Interviewer: What surface does this binder cover?

Designer: The target is a helix-turn-helix domain-containing protein from Bacillales, a fold best known for binding DNA. The binder lies across a greasy strip of its helices, rich in isoleucine, leucine, valine and methionine, and reaches a nearby strand and loops. Positively charged side chains flank the strip. Every structure here, and every verdict on binding, is computed from how a prediction model rates the interface; nothing is measured.

Interviewer: Here are the two starting sequences.
Target: MIQEEQEDITAKNLIRQVMAMDLNYMIGVNDASLICGLSPGYIKNLCAEGKIPAKKIGKTWIIDKRYIEKKG
Starting binder: ELIKKIAYKKLGKVSDKAKKLFKKNKGKPSDELFLEFFELMRNVKKDIIKEYRKRDSSVSEEDASKLLQEIWQSERFKNFFEQVVDEVEKQ

A model of the two together, with the target as the first chain:
């Protein structure tokens, strides 16, 4: 029942969403690519398939880096 | 409170960039606005940690990040950006 009614979000709501994130762990696809060595396109596919915990904001994925395996 | 001084100094510079960003979108929420603000905040955080560690080489990146997270979630940071939005919406 609870729905993502984010389409009416004001600029203040955007700020609150970003400030509520734990920015220590939230990264974009390009930064995730640097950590794990997978291509950005492949990572987008994993996010879309639900194989990596991620949030889709419009056309872009915000990923929790704690679920990204480091390439050692 | 060196890390606080650095964070507040960078906050003023971030405010100008945030104002430009919100003006460009005329206060209209969008995925592009979210992403640009998200990246702006991430970059500022990295810059604060880098400068803090330059001045106090005994602090690990992890410990600096934890300290900054507490500052980041403070009422002062939240109020600051809400005031930025208020200014843009009046203009």
């Amino acid at each position: 029942m609870i729905q993502e009614e984010q389409e009416d979000i004001t600029a203040k709501n955007l700020i609150r969403q970003v400030m509520a994130m734990d920015l220590n762990y939230m990264i974009g696809v390009n930064d995730a690519s640097l950590i794990c060595g997978l291509s950005p396109g492949y990572i987008k596919n994993l996010c879309a398939e639900g194989k990596i915990p991620a949030k889709k904001i419009g056309k872009t994925w915000i990923i929790d880096k704690r679920y990204i395996e480091k390439k050692g | 409170e060196l890390i606080k001084k650095i964070a507040y100094k960078k906050l003023g510079k971030v405010s100008d960039k945030a104002k430009k960003l919100f003006k460009k979108n005329k206060g209209k929420p969008s995925d592009e606005l979210f992403l640009e603000f998200f990246e702006l905040m991430r970059n500022v955080k990295k810059d604060i940690i880098k400068e803090y560690r330059k001045r106090d080489s005994s602090v690990s990146e992890e410990d600096a990040s934890k300290l900054l997270q507490e500052i980041w979630q403070s009422e002062r940071f939240k109020n600051f950006f809400e005031q930025v939005v208020d200014e843009v919406e009046k203009q």

Interviewer: What holds the starting complex together?

Designer: Mostly the binder's helix 2. Its F34, F37, F38 and M41 cover target residues such as L14, V18, M21 and L23. On helix 4, binder E82 and D86 form salt bridges with target R16 and K12.

Interviewer: The first step is a single change on helix 2, K45F. What does it do?

Designer: It is predicted to improve binding, so K45F enters the parent sequence. K45 packs against target L23 and N24 and hydrogen-bonds to N24. F45 keeps the packing but gives up that bond, while binder F37 gains contact with target L14. An aromatic ring probably suits the greasy L23 better than a charged chain does.

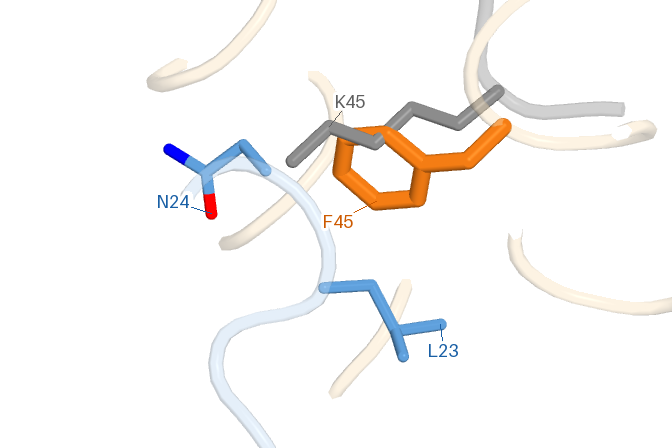
Close-up of K45F beside target L23 and N24, with the old side chain in gray, the new one in orange and the target's residues in blue. The close-ups each come from a single predicted structure, whose polar contacts are dashed; some don't hold up in repeat predictions, and the text doesn't count them.

Interviewer: The next step makes four changes: P29I in the loop before helix 2, M41F on helix 2, and F81H and V85M on helix 4. How does it fare?

Designer: It is expected to be a far weaker binder, and the parent sequence stays as it is. Before the changes, P29 touches target T10, M41 touches V18, F81 covers I15 and M19, and V85 meets I15. The model can't place the variant reliably, so there are no new contacts to read. F81H may hurt by setting a more polar ring against greasy residues, but the four changes can't be separated.

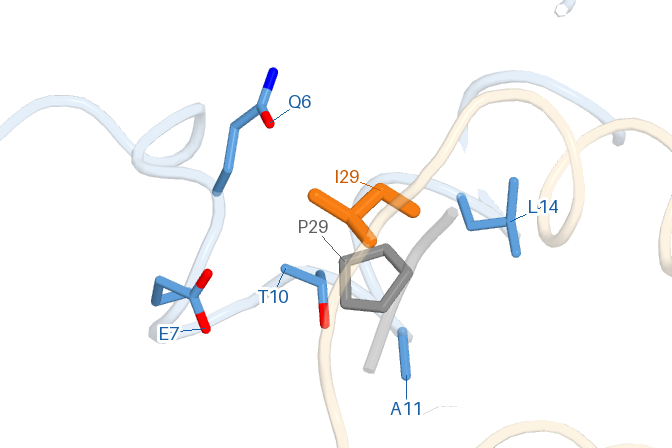
Close-up of P29I near target Q6, E7, T10, A11 and L14.

Interviewer: Now S30L in the loop, R42K and N43K on helix 2, and W72M on helix 3. Stronger or weaker?

Designer: Stronger, by prediction, and all four changes are carried forward. L30 settles against target I9, T10 and L14, where S30 makes only slight contact with L14. K42 keeps R42's salt bridge with target D31 and its hydrogen bond to the backbone of M26. M72 holds M19 but loses L23, and residue 43 has no steady contact either way. The added greasy contact at 30 may help, though the step doesn't isolate it.

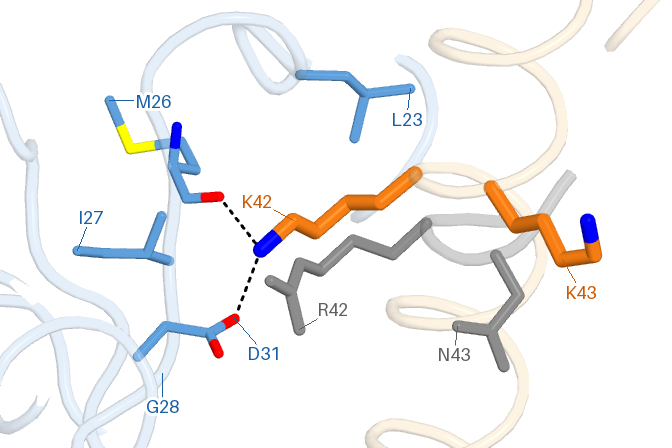
Close-up of R42K and N43K near target L23, M26, I27, G28 and D31.

Interviewer: This step combines F34V and F38W on helix 2 with Q73M on helix 3 and E75D on helix 4. What happens?

Designer: The combination is predicted to be strongly deleterious, so none of it is kept. V34 still reaches target L14, I57 and T60 but loses V18, M21 and I62. W38 loses L23 and picks up G28. M73 gives up Q73's hydrogen bond to the backbone of M21, and residue 75 touches nothing steadily before or after. The smaller valine probably fills the greasy site less well, though its share of the loss is unknown.

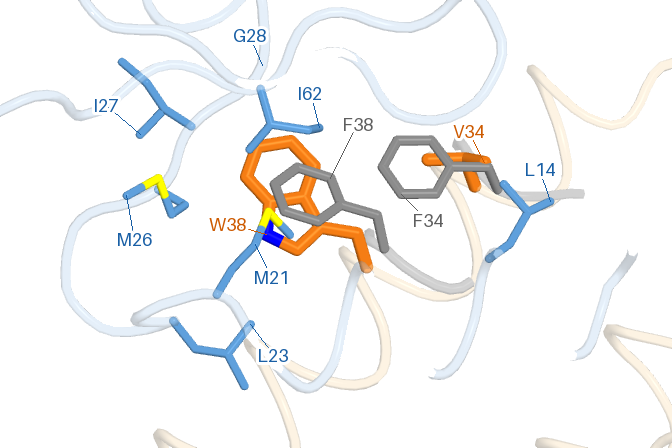
Close-up of F38W and F34V among target L14, M21, L23, M26, I27, G28 and I62.

Interviewer: Next come D31N, F34L and L35A on helix 2, with K78R on helix 4. Is that better tolerated?

Designer: No, it is predicted to bind much worse, and the parent sequence is unchanged. In that parent, binder D31 packs on target G58 and hydrogen-bonds to the backbone of K59. F34 covers a broad greasy patch, L35 grazes T60, and K78 lies against M19 and R16, close to R16's like charge. No dependable pose emerges for the variant. F34L and L35A both trim greasy bulk, a plausible cost, but the blame can't be divided.

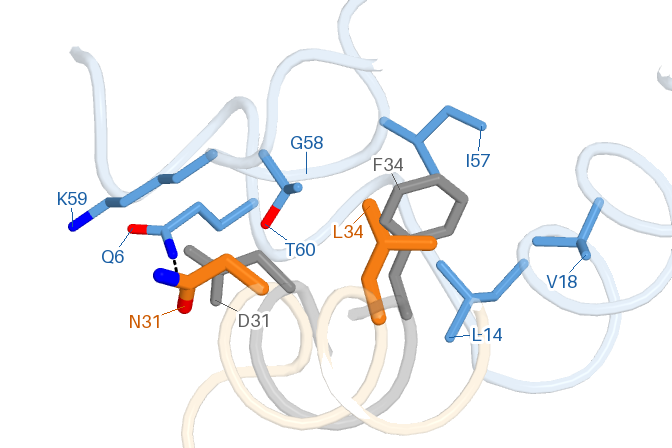
Close-up of F34L and D31N near target Q6, L14, V18, I57, G58, K59 and T60.

Interviewer: What of F34E, F37L and M41V on helix 2, together with E82V on helix 4?

Designer: This is expected to be a far weaker binder, and it is dropped. F34, F37 and M41 together cover target residues from L14 to L23, while E82 packs on K12 and I15 and pairs with R16. The model finds no trustworthy placement for the variant. F34E would put a charge among greasy side chains, and E82V would remove R16's partner; either could contribute.

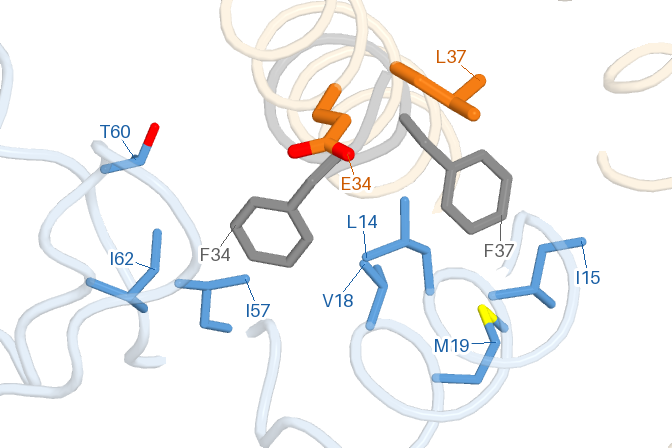
Close-up of F34E and F37L, laid onto the earlier design's pose, near target L14, I15, V18, M19, I57, T60 and I62.

Interviewer: Then F22K on helix 1, L30R in the loop, and E75L and E82R on helix 4?

Designer: Together they are predicted to weaken binding greatly, so the parent sequence stands. It has F22 on target I15, L30 on I9, T10 and L14, and E82 paired with R16, while E75 has no steady contact. The variant's pose is too uncertain to show what replaces these. E82R probably matters, since it sets a positive charge near target K12 and R16, but it isn't tested alone.

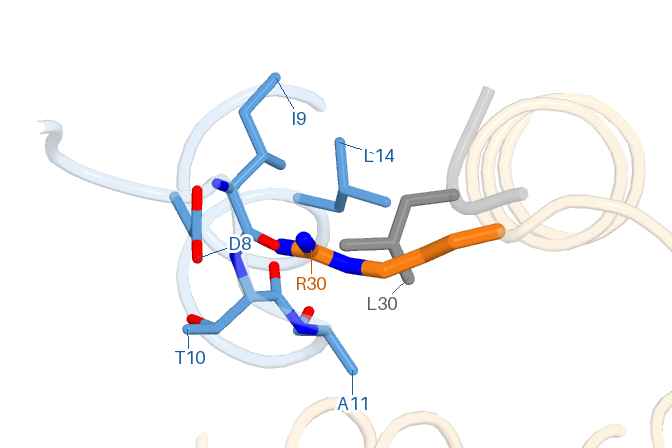
Close-up of L30R, laid onto the earlier design's pose, near target D8, I9, T10, A11 and L14.

Interviewer: The next step takes D31E and F37W on helix 2, Q69S on helix 3 and F77Y on helix 4. Does the binder cope?

Designer: Not well: the step is predicted to impair binding, though less severely than the last one, and it isn't kept. E31 stays on target G58 but loses the hydrogen bond to the backbone of K59. W37 keeps I15 and V18 but loses M19. S69 and Y77 now only graze D22 and M19. Binder V85 gains I15, which doesn't appear to make up for several contacts thinning at once.

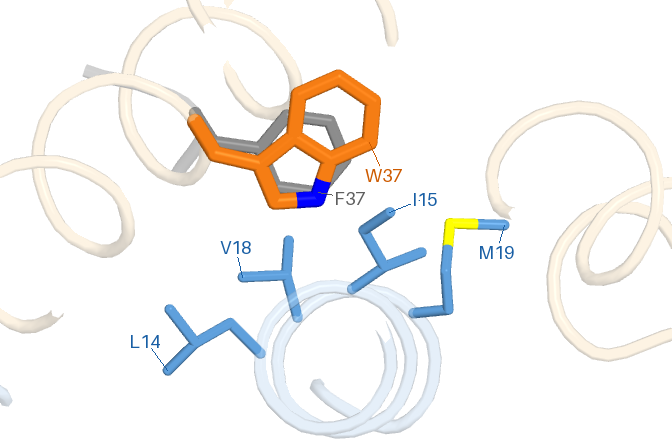
Close-up of F37W near target L14, I15, V18 and M19.

Interviewer: How about F37I, F38Y and M41L on helix 2, with N79F on helix 4?

Designer: The prediction is much worse binding, and nothing is carried forward. F37, F38 and M41 all sit on the target's greasy strip, with F38 alone reaching V18, M21, L23, M26, I27 and I62. N79 has no steady contact. The variant gets no reliable pose. F38Y adds a polar group in a greasy setting and F37I removes an aromatic ring, so either may be costly.

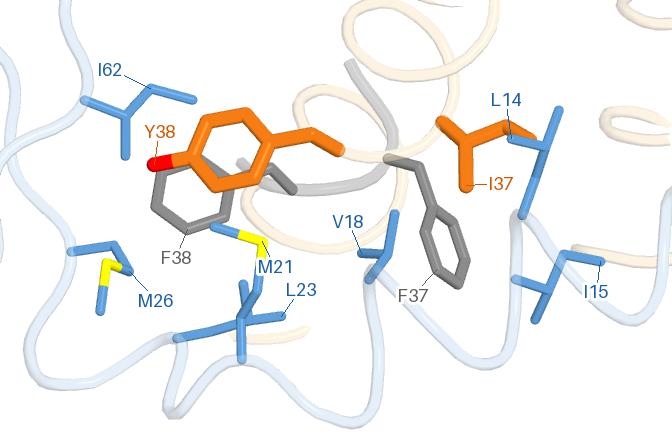
Close-up of F38Y and F37I near target L14, I15, V18, M21, L23, M26 and I62.

Interviewer: Q73K on helix 3 now stands alone. What does it do?

Designer: It is predicted to be neutral, and the parent sequence keeps Q73. The lysine loses the hydrogen bond to the backbone of target M21 and only brushes M19 and A20. Nearby, binder Q69 gives up its packing on D22 but gains a hydrogen bond to the backbone of A20. That exchange may explain the balance.

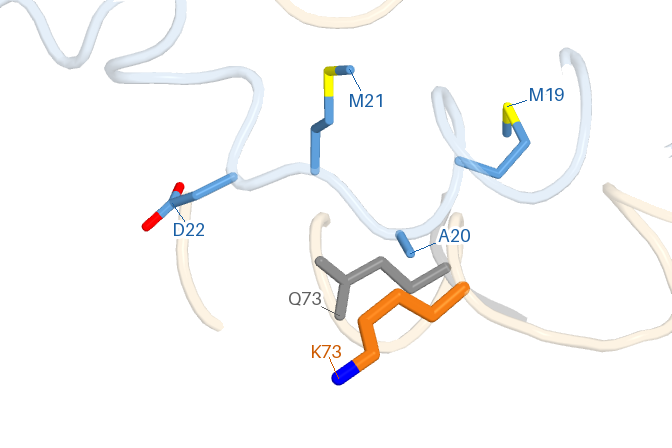
Close-up of Q73K near target M19, A20, M21 and D22.

Interviewer: Q73K returns here, joined by K9P on helix 1, D63G on helix 3 and K78V on helix 4. Does the company matter?

Designer: It seems to: the set is predicted to strengthen binding, and all four changes join the parent sequence. V78 keeps K78's packing on target R16 and M19 without a like charge beside R16, which probably helps. K73 now packs on A20. Residues 9 and 63 have no steady target contact, so the contacts can't say what they contribute. Elsewhere, binder K42 gains L23 but loses its salt bridge with target D31.

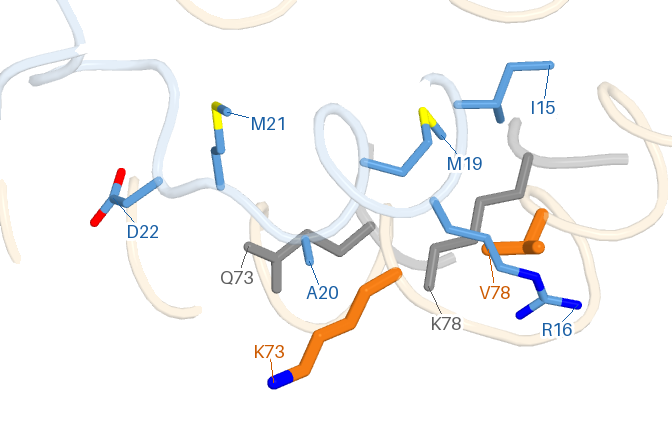
Close-up of K78V and Q73K near target I15, R16, M19, A20, M21 and D22.

Interviewer: Next, E1S at the start of the chain, L30S in the loop, and F81L and V85A on helix 4. What is the verdict?

Designer: Beneficial, according to the prediction, and the parent sequence takes all four. S30 loses every contact L30 made with target I9, T10 and L14. L81 keeps F81's packing on I15 and M19, while A85 barely touches A11 and I15. Residue 1 makes no steady contact. Binder D31 now hydrogen-bonds to the backbone of G58 instead of K59. These contacts don't clearly explain the gain, but they do show that leucine at 30 isn't essential.

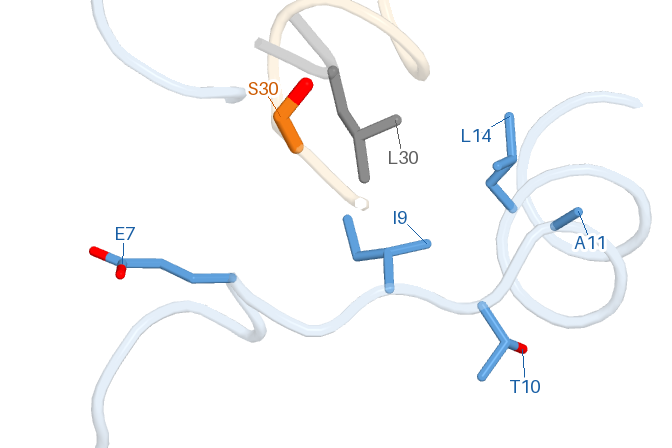
Close-up of L30S near target E7, I9, T10, A11 and L14.

Interviewer: And D31E and L35A on helix 2, with N79L and E82K on helix 4?

Designer: That set is expected to bind far worse, so the parent sequence is untouched. There, D31 and L35 sit against target I57, N79 hydrogen-bonds to R16, and E82 pairs with R16 while packing on K12 and I15. The variant has no dependable pose. E82K would place a positive charge near two others, a likely source of trouble, though not a proven one.

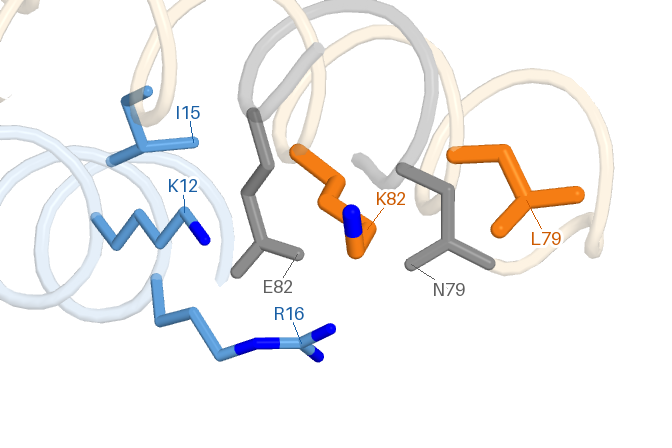
Close-up of E82K and N79L, laid onto the earlier design's pose, near target K12, I15 and R16.

Interviewer: What does Y52L, alone on helix 2, change?

Designer: Almost nothing: binding is predicted to stay about the same, and Y52 is retained. Neither side chain has a steady contact with the target, which fits the result.

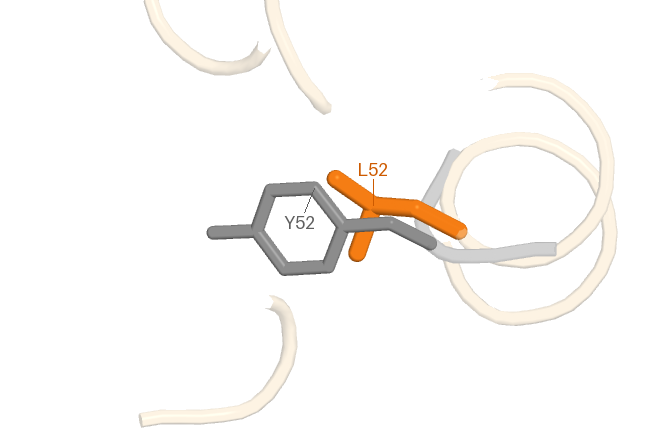
Close-up of Y52L, with no target residue close enough to be drawn.

Interviewer: And D86E, alone on helix 4?

Designer: The prediction is again neutral, so D86 stays. Both acids form a salt bridge with target K12, and the longer glutamate also packs on it. Keeping the negative charge is probably what matters here.

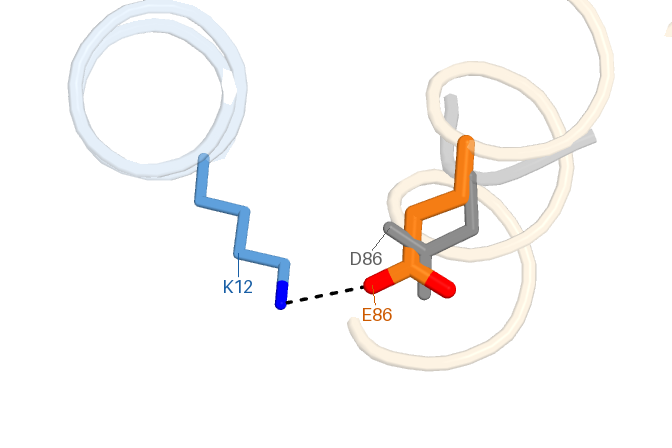
Close-up of D86E beside target K12.

Interviewer: E89L, near the end of helix 4, is also a single change. Does it shift anything?

Designer: Not noticeably; it is predicted to be neutral, and E89 remains. E89 has no steady contact, whereas L89 packs on target D8, and binder P29 regains T10. A greasy side chain beside an acidic one is probably a poor match, so the extra contact may add little.

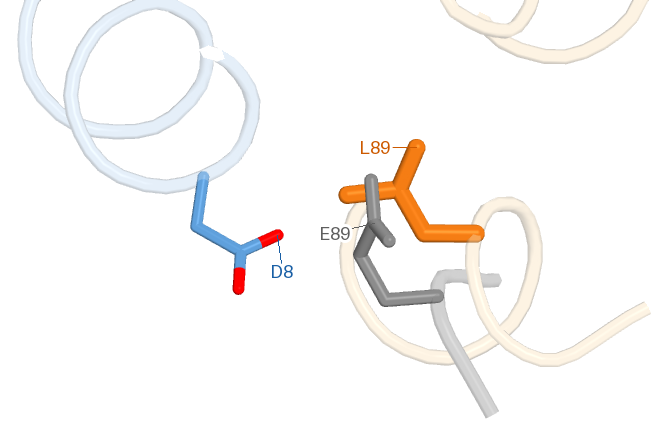
Close-up of E89L beside target D8.

Interviewer: Which sequence comes out best overall?

Designer: The one formed by the step with E1S, L30S, F81L and V85A, on top of the earlier gains. It is predicted to bind far better than the starting design.
Best design: SLIKKIAYPKLGKVSDKAKKLFKKNKGKPSDELFLEFFELMKKVFKDIIKEYRKRDSSVSEEGASKLLQEIMKSERFVNFLEQVADEVEKQ

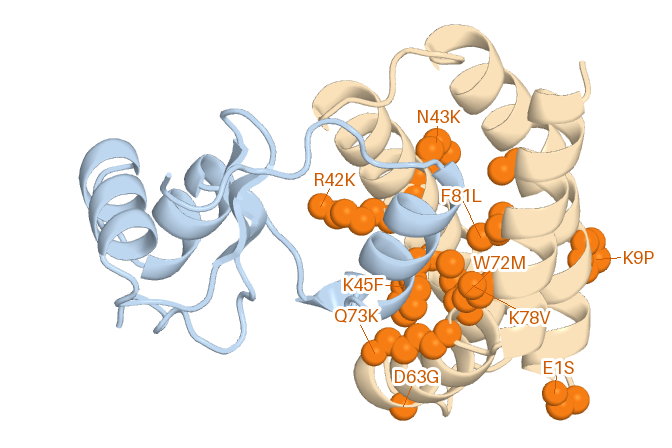
The whole final complex, with the target in pale blue, the binder in pale orange and the side chains that differ from the start as orange spheres.

Interviewer: So what does this target want from a binder?

Designer: The predictions favor a greasy helix 2. Phenylalanine at 34, 37 and 38 covers the strip from target L14 to M26, and every replacement tried there sits in a losing combination, whether smaller, larger or more polar. L35 and M41 support them. F45 is the clearest lesson, because K45F wins alone.

Interviewer: And around that core?

Designer: They favor acids facing the target's positive charges: E82 toward R16 and K12, and an aspartate or glutamate at 86 toward K12. Binder D31 also looks worth keeping, since asparagine and glutamate there appear only in losing sets. At 78, valine seems preferable to a positive charge near R16. Methionine at 72 and leucine at 81 are enough to cover M19. Position 73 accepts glutamine or lysine.

Interviewer: What should a designer avoid?

Designer: Charges inside the greasy strip, positive side chains at 82, and trimming several core residues at once. Most of these warnings come from combined changes, so each is a lead to test singly, not a settled rule.